How does a binder grip a surface where opposite charges sit side by side? On this DUF2690 domain-containing protein from an unclassified Microcoleus, the site mixes aspartates and glutamates with lysines, arginines and exposed hydrophobic side chains, so a charge that attracts one neighbor may repel the next. Our binder is a nanobody.

Target sequence: MNSLKFLVSPLLMLLAPLISWDLYVSIYDIMQPPTCHGISCINQDARNAKCDTDVQTRLEQKIGNITLKLRYSALCNASWASAIVPPYSILYVKDKEGKEYGRYETEDDGIAGPHYGNMGPGKKLSACVKLPQDNQPKCTTVAE

Starting nanobody: EVQLVESGGGLVQAGGSLRLSCVASGIPLILHEMAWYRQPPGNERDWVATIRYKDKQYADSVKGRFTVSRDNAKNTLYLQMNSLEPEDTATYYCWDRDTKIWGQGTLVTVSS

Predicted starting complex, target first:
């Protein structure tokens, strides 16, 4: 956790009186670097950590009627699961030894669409989901 | 004030193409995760496509036929729809995941 989120570069400070506050905040947000890497990303949201600016889908596998994706940030060296699943589903990633990371329970927000789990470390992970009222998780293979 | 305004819908024959536009004001689209949804008559809104930076994701039903894109200079989101089928008949909405704001929708009708 870093309290430097409001640190402003000297160059950006020169623009502040010349542009609107909304534009200033937008430029500031774009310029913020990722806030974690590898192990320090565990269980963090990729968007909040600025890990989602150059995302790769490393695996995309259909398991039953669910398309499960492993999403990866090279900037953060971290991965997360993604799928379209009902509310109260649990998304996570798992390593070759079976250790689980990045658990996220989907909300009932009325939005049908891709949901994202939290991050696990590295790129050699399996994306997993556990549906509500289903004791058997569905997982991809472990990425190479 | 954030506004999303869709246009480009209409009546088209099966096999045809349409390009939908969503002009955004009050937000810079490049900073946001933007999406297209569609609501077929009498049904719920279904996800169609999402764009974030260079990353594009598509529903299986539209993969290979639809392309989402963004013109940052015009602050406009696009959905290119090719090889249209009657099942694509719906009101199409753009949606900003970050602000949770919807556009008003534009109707696409695909006839046999």
């Amino acid at each position: 956790m870093n309290s430097l989120k409001f640190l402003v570069s000297p160059l950006l400070m020169l623009l502040a009186p010349l542009i609107s506050w909304d534009l200033y905040v937008s430029i500031y947000d774009i310029m913020q670097p990722p806030t974690c890497h590898g192990i320090s990303c565990i269980n963090q949201d990729a968007r909040n950590a600025k890990c989602d600016t150059d995302v790769q889908t490393r695996l995309e596998q259909k398991i039953g009627n669910i398309t499960l994706k492993l999403r990866y940030s090279a900037l953060c060296n971290a991965s997360w699961a993604s799928a379209i699943v009902p509310p109260y589903s649990i998304l996570y990633v798992k390593d070759k030894e079976g250790k689980e990371y990045g658990r996220y329970e989907t909300e009932d927000d009325g939005i049908a669409g891709p949901h994202y789990g939290n991050m696990g470390p590295g790129k050699k992970l399996s994306a997993c989901v556990k549906l509500p009222q289903d004791n058997q998780p569905k997982c991809t293979t472990v990425a190479e | 004030e954030v506004q999303l305004v869709e246009s480009g819908g209409g009546l088209v024959q099966a096999g045809g193409s349409l390009r939908l536009s969503c002009v955004a004001s009050g937000i810079p689209l490049i900073l946001h995760e933007m999406a297209w949804y569609r609501q077929p008559p009498g049904n719920e809104r279904d996800w169609v496509a999402t764009i974030r930076y260079k990353d594009k994701q598509y529903a299986d039903s539209v993969k290979g036929r639809f392309t989402v894109s963004r013109d940052n200079a015009k602050n406009t989101l696009y959905l290119q729809m090719n090889s249209l089928e009657p099942e694509d008949t719906a009101t199409y909405y753009c949606w900003d995941r970050d602000t949770k704001i919807w556009g008003q929708g534009t109707l696409v009708t695909v006839s046999s």

Every structure and outcome here is computed rather than measured, and may be mistaken. Residues are numbered sequentially along each chain, with no antibody scheme. Each trial modifies the current lead, initially the starting nanobody, and is judged against it.

Q: Which direction does predicted binding move with R52P/W95Y?

A: Sharply downward. In the lead, R52 in CDR2 forms a salt bridge with target D52 and lies against target R47 despite their like charges, while W95 in CDR3 rests on target I111. The variant has no reliable pose to inspect. Proline removes the charge and constrains the backbone, which may matter, but we cannot separate that from the smaller ring at 95.

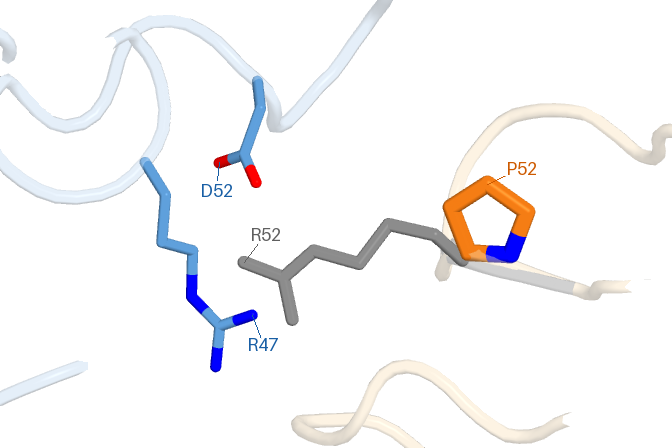
R52P near target R47 and D52, overlaid on the earlier pose, with the old side chain gray, the new one orange and target residues blue. Each close-up shows one of several predicted models, with close polar atoms joined by dashes; some don't hold up in repeat predictions, and the text doesn't count them.

Q: Would L31G/Q57E be preferred over the current lead?

A: No, they are predicted to bind about equally, so the lead stays. In CDR1, L31 rests on target S26, whereas glycine only grazes target I30 and R47. In CDR2, Q57 hydrogen-bonds to target K69 and Y116; glutamate keeps the Y116 bond and forms salt bridges with target K69 and R71. Binder E33, however, loses hold of Y116. Gains and losses may cancel.

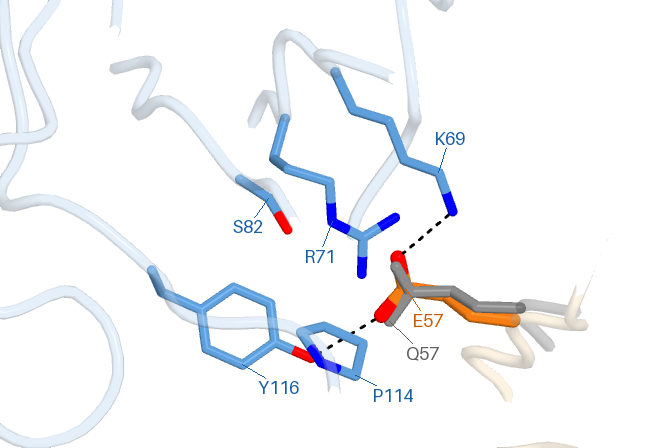
Q57E beside target K69, R71 and Y116.

Q: Frankly, is Q57E/D98E bad news for binding?

A: Yes, modelled binding suffers. E57 again bonds to target Y116, but now pairs only with target K69. In CDR3, the longer acid at 98 preserves the salt bridge to target R47. The cost may lie nearby: binder R97 loses its hydrogen bond to the backbone of target P114 and approaches the positive R47, while binder E33 leaves Y116.

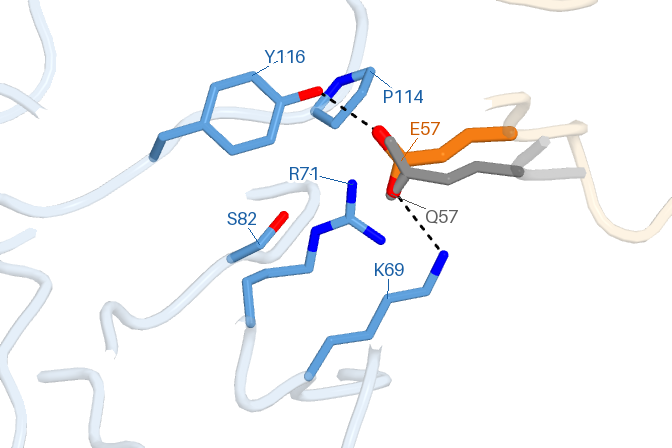
Q57E with target K69, R71, P114 and Y116.

Q: Does D55S/W95Y reduce affinity for the target?

A: Yes, predicted affinity decreases. D55 in CDR2 forms a salt bridge with target R71, where serine offers only a hydrogen bond. Tyrosine at 95 still meets target I111, though with a smaller ring, and binder R97 comes off target Y116. Weaker charge pairing or reduced hydrophobic cover could each contribute.

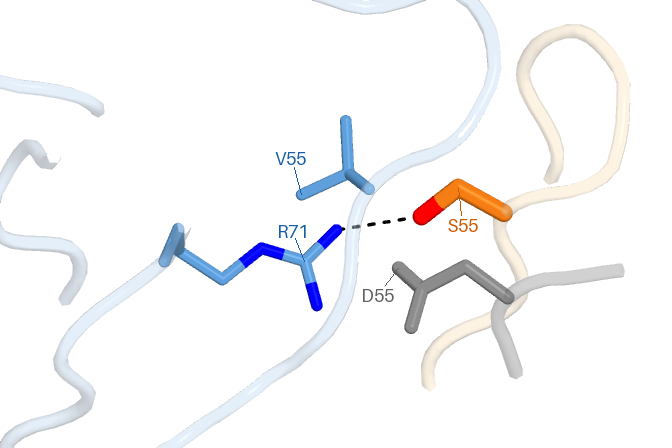
D55S beside target V55 and R71.

Q: Which way does E33Y/R52D move binding?

A: Far downward, in the prediction. The lead's E33, in CDR1, touches and hydrogen-bonds to target Y116, and its R52 pairs with target D52. The variant cannot be placed with confidence. An aspartate facing target D52 would plausibly be repelled, and the bulky tyrosine may add trouble of its own.

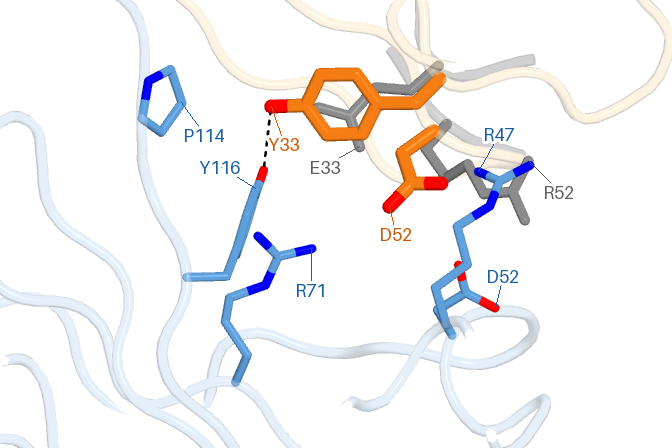
E33Y/R52D with target R47, D52 and Y116.

Q: Would E33Y/Q57Y engage the target better than the current lead?

A: No, the lead is expected to bind far better. E33 and Q57 both hydrogen-bond to target Y116, with Q57 also reaching target K69. The two tyrosines instead settle against target I111 in a different pose. Perhaps the original polar arrangement cannot accommodate both rings.

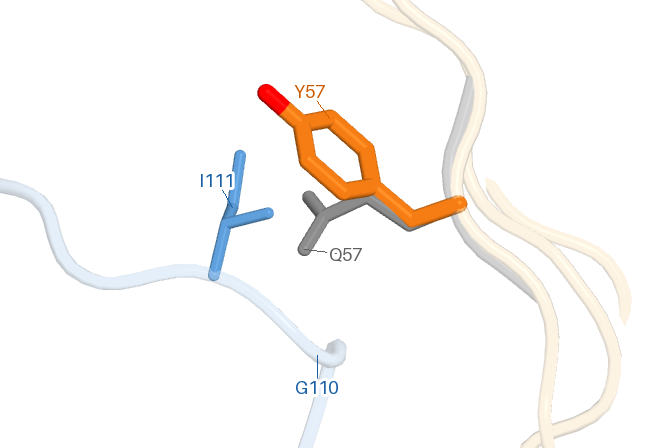
Q57Y near target G110 and I111, with the old binder overlaid on the new pose.

Q: Is L31N/Y53F bad news for binding?

A: No, good news: predicted binding rises, and this becomes the current lead. Where leucine touched target S26, N31 hydrogen-bonds to target D29, contacts target I30 and makes a backbone hydrogen bond to target R47. In CDR2, F53 keeps tyrosine's contact with target T53 and adds target I30. An amide seems suited to these polar neighbors, and a ring without a hydroxyl to isoleucine, though neither substitution is tested alone.

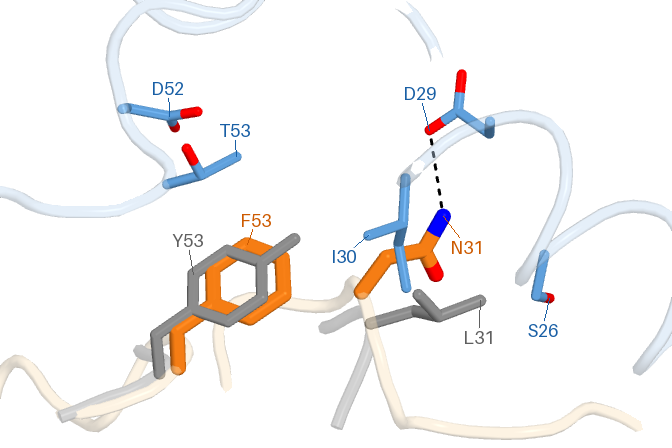
L31N/Y53F among target S26, D29, I30 and T53.

Q: Does Q57E/D98G reduce the binder's affinity?

A: No, computed affinity increases, and both substitutions join the current lead. E57 keeps the hydrogen bond to target Y116 and forms salt bridges with target K69 and R71, which neutral glutamine cannot do. G98 gives up the bridge to target R47 and has no lasting contact. The pose shifts, bringing binder R52 to target D45 and framework R45 onto target I111. Since Q57E brought no net gain with its earlier partners, context appears to matter; glycine may let the loop settle differently.

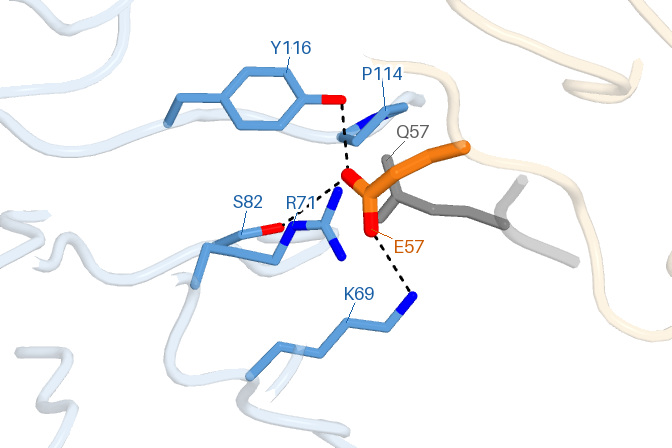
Q57E among target K69, R71, S82 and Y116.

Q: In which direction does K54L/R97S take binding?

A: Steeply downward, as modelled. K54 in CDR2 pairs with target D29 and makes a backbone hydrogen bond to target D52; leucine merely brushes target T53. R97 pairs with target D109 and bonds to the backbone of target P114, while serine finds no steady partner. The pose shifts, plausibly because two links to acidic residues vanish together.

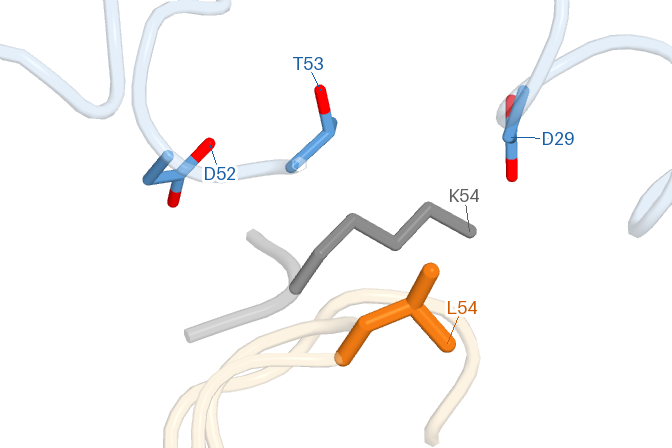
K54L beside target D29, D52 and T53.

Q: Would N31L/F53Y be preferred over the current lead?

A: No, restoring these starting residues is predicted to bind far worse. In the lead's present pose, N31 touches target K50 and keeps its backbone bond to target R47, while F53 lies against target Q32, R47 and K50. In the shifted variant, leucine meets target S26, D29 and I30, and tyrosine meets target I30, D52 and T53. This supports the value of N31 and F53 as a pair.

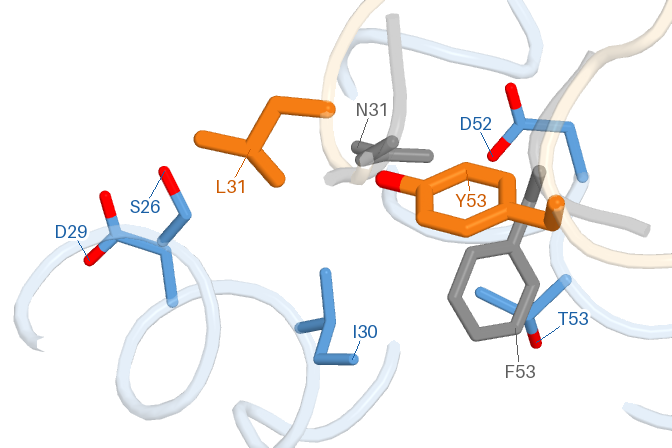
N31L/F53Y near target S26, D29, I30, D52 and T53, with the old binder overlaid on the new pose.

Q: Does E33K/F53Y spell trouble for binding?

A: Yes, predicted binding suffers. Position 33 trades its contact with target Y116 for salt bridges to target E107 and D109 in a different pose. Y53 hydrogen-bonds to target D52 but lacks phenylalanine's packing against target Q32, R47 and K50. The new salt bridges apparently do not repay what the rearrangement costs.

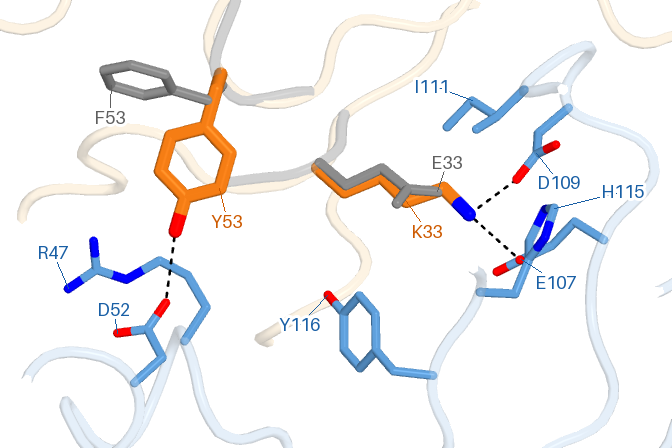
E33K/F53Y with target D52, E107, D109 and Y116, the old binder superimposed on the new pose.

Q: Does N31S/F53I lower affinity?

A: Yes, expected affinity falls a long way. Serine hydrogen-bonds to target S26, and isoleucine sits on target I30 and T53, so both positions leave target R47 and K50 as the pose shifts. A flat ring may fit along those long side chains better than a branched one, although the shorter residue at 31 could also be responsible.

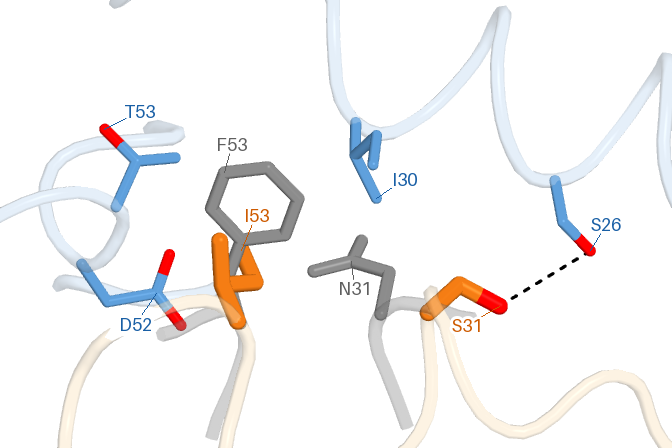
N31S/F53I near target S26, I30 and T53, with the old binder overlaid on the new pose.

Q: Where does binding go with F53L/R97G?

A: The prediction drops sharply. Leucine likewise moves from target Q32, R47 and K50 to target I30 and T53, and glycine loses arginine's links to target D109 and P114. Hydrophobicity alone may be insufficient at 53, but the loss of R97 clouds that inference.

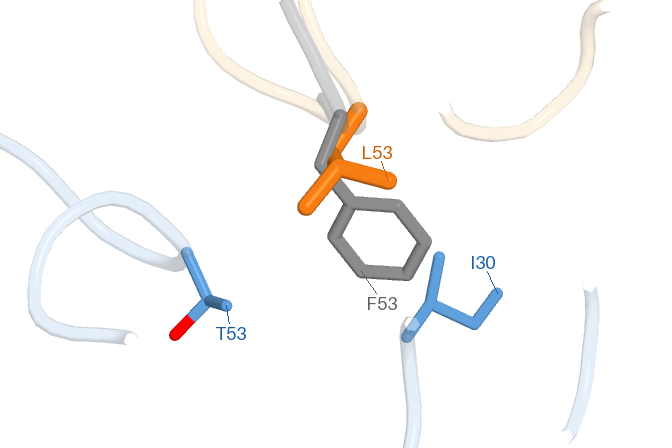
F53L beside target I30 and T53, with the old binder superimposed on the new pose.

Q: Would D55N/R97K be favored over the current lead?

A: No, the lead is computed to bind far better. N55 hydrogen-bonds to the backbone of target D52 and V55 but lacks aspartate's salt bridge to target R71. K97 stays positive yet holds neither target D109 nor P114, and the pose shifts. The charge at 55, arginine's reach and forked end at 97, or both may be needed.

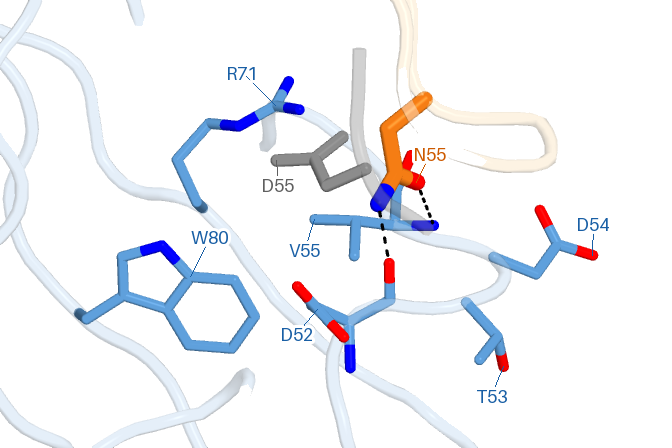
D55N among target D52, V55 and R71.

Q: Is R52D/F53W bad news for binding?

A: Yes, modelled binding suffers greatly. The lead's R52 pairs with target D45 and leans on target R47 and Y116, while F53 lies along target Q32, R47 and K50. No trustworthy pose emerges for the variant, so repulsion from D45 and crowding by tryptophan remain conjectures.

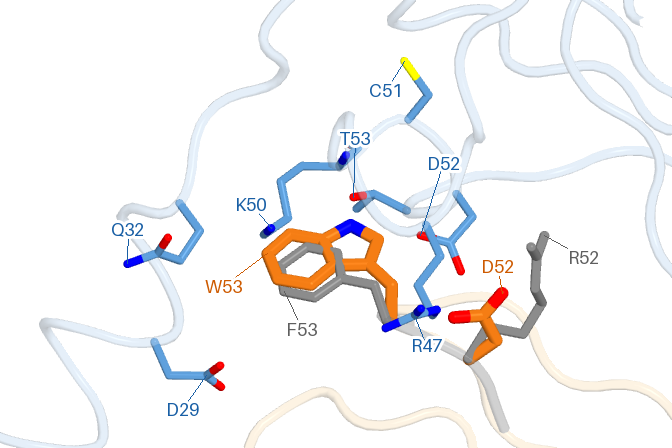
R52D/F53W near target Q32, R47, K50 and D52, overlaid on the earlier pose.

The best design overall carries L31N/Y53F/Q57E/D98G. It is predicted to bind far better than the start, with a confidently modelled interface.

Final sequence: EVQLVESGGGLVQAGGSLRLSCVASGIPLINHEMAWYRQPPGNERDWVATIRFKDKEYADSVKGRFTVSRDNAKNTLYLQMNSLEPEDTATYYCWDRGTKIWGQGTLVTVSS

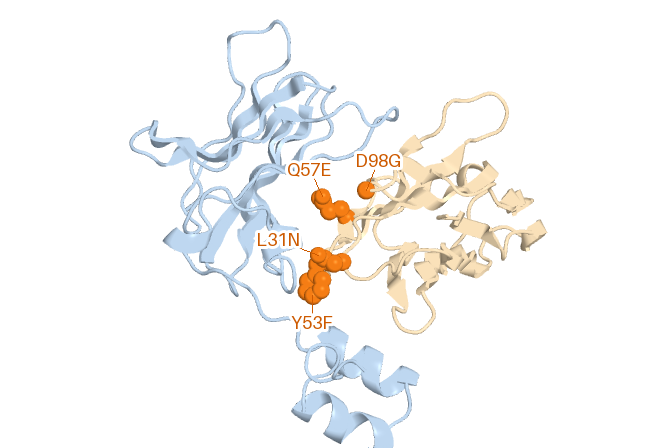
The final complex, with the target pale blue, the binder pale orange and side chains that differ from the start as orange spheres.

What, then, does this target want? The predictions favor charges matched locally: binder D55 and E57 facing target R71, with E57 also reaching K69, and binder R52, K54 and R97 facing target D45, D29 and D109, respectively. They favor asparagine at 31 together with phenylalanine at 53 along target R47 and K50, glutamate at 33 against target Y116, and glycine at 98 in the company of E57. Binder Y37, W47, W95 and W102 supply aromatic cover for target I84, I111 and P114, though only W95 is varied here.

The predictions disfavor variants that replace R52 or R97, neutralize 54 or 55, put tyrosine or lysine at 33, shrink W95 to tyrosine, or exchange F53 for an aliphatic or larger aromatic side chain. Because the substitutions come in pairs, each single-position preference remains an inference.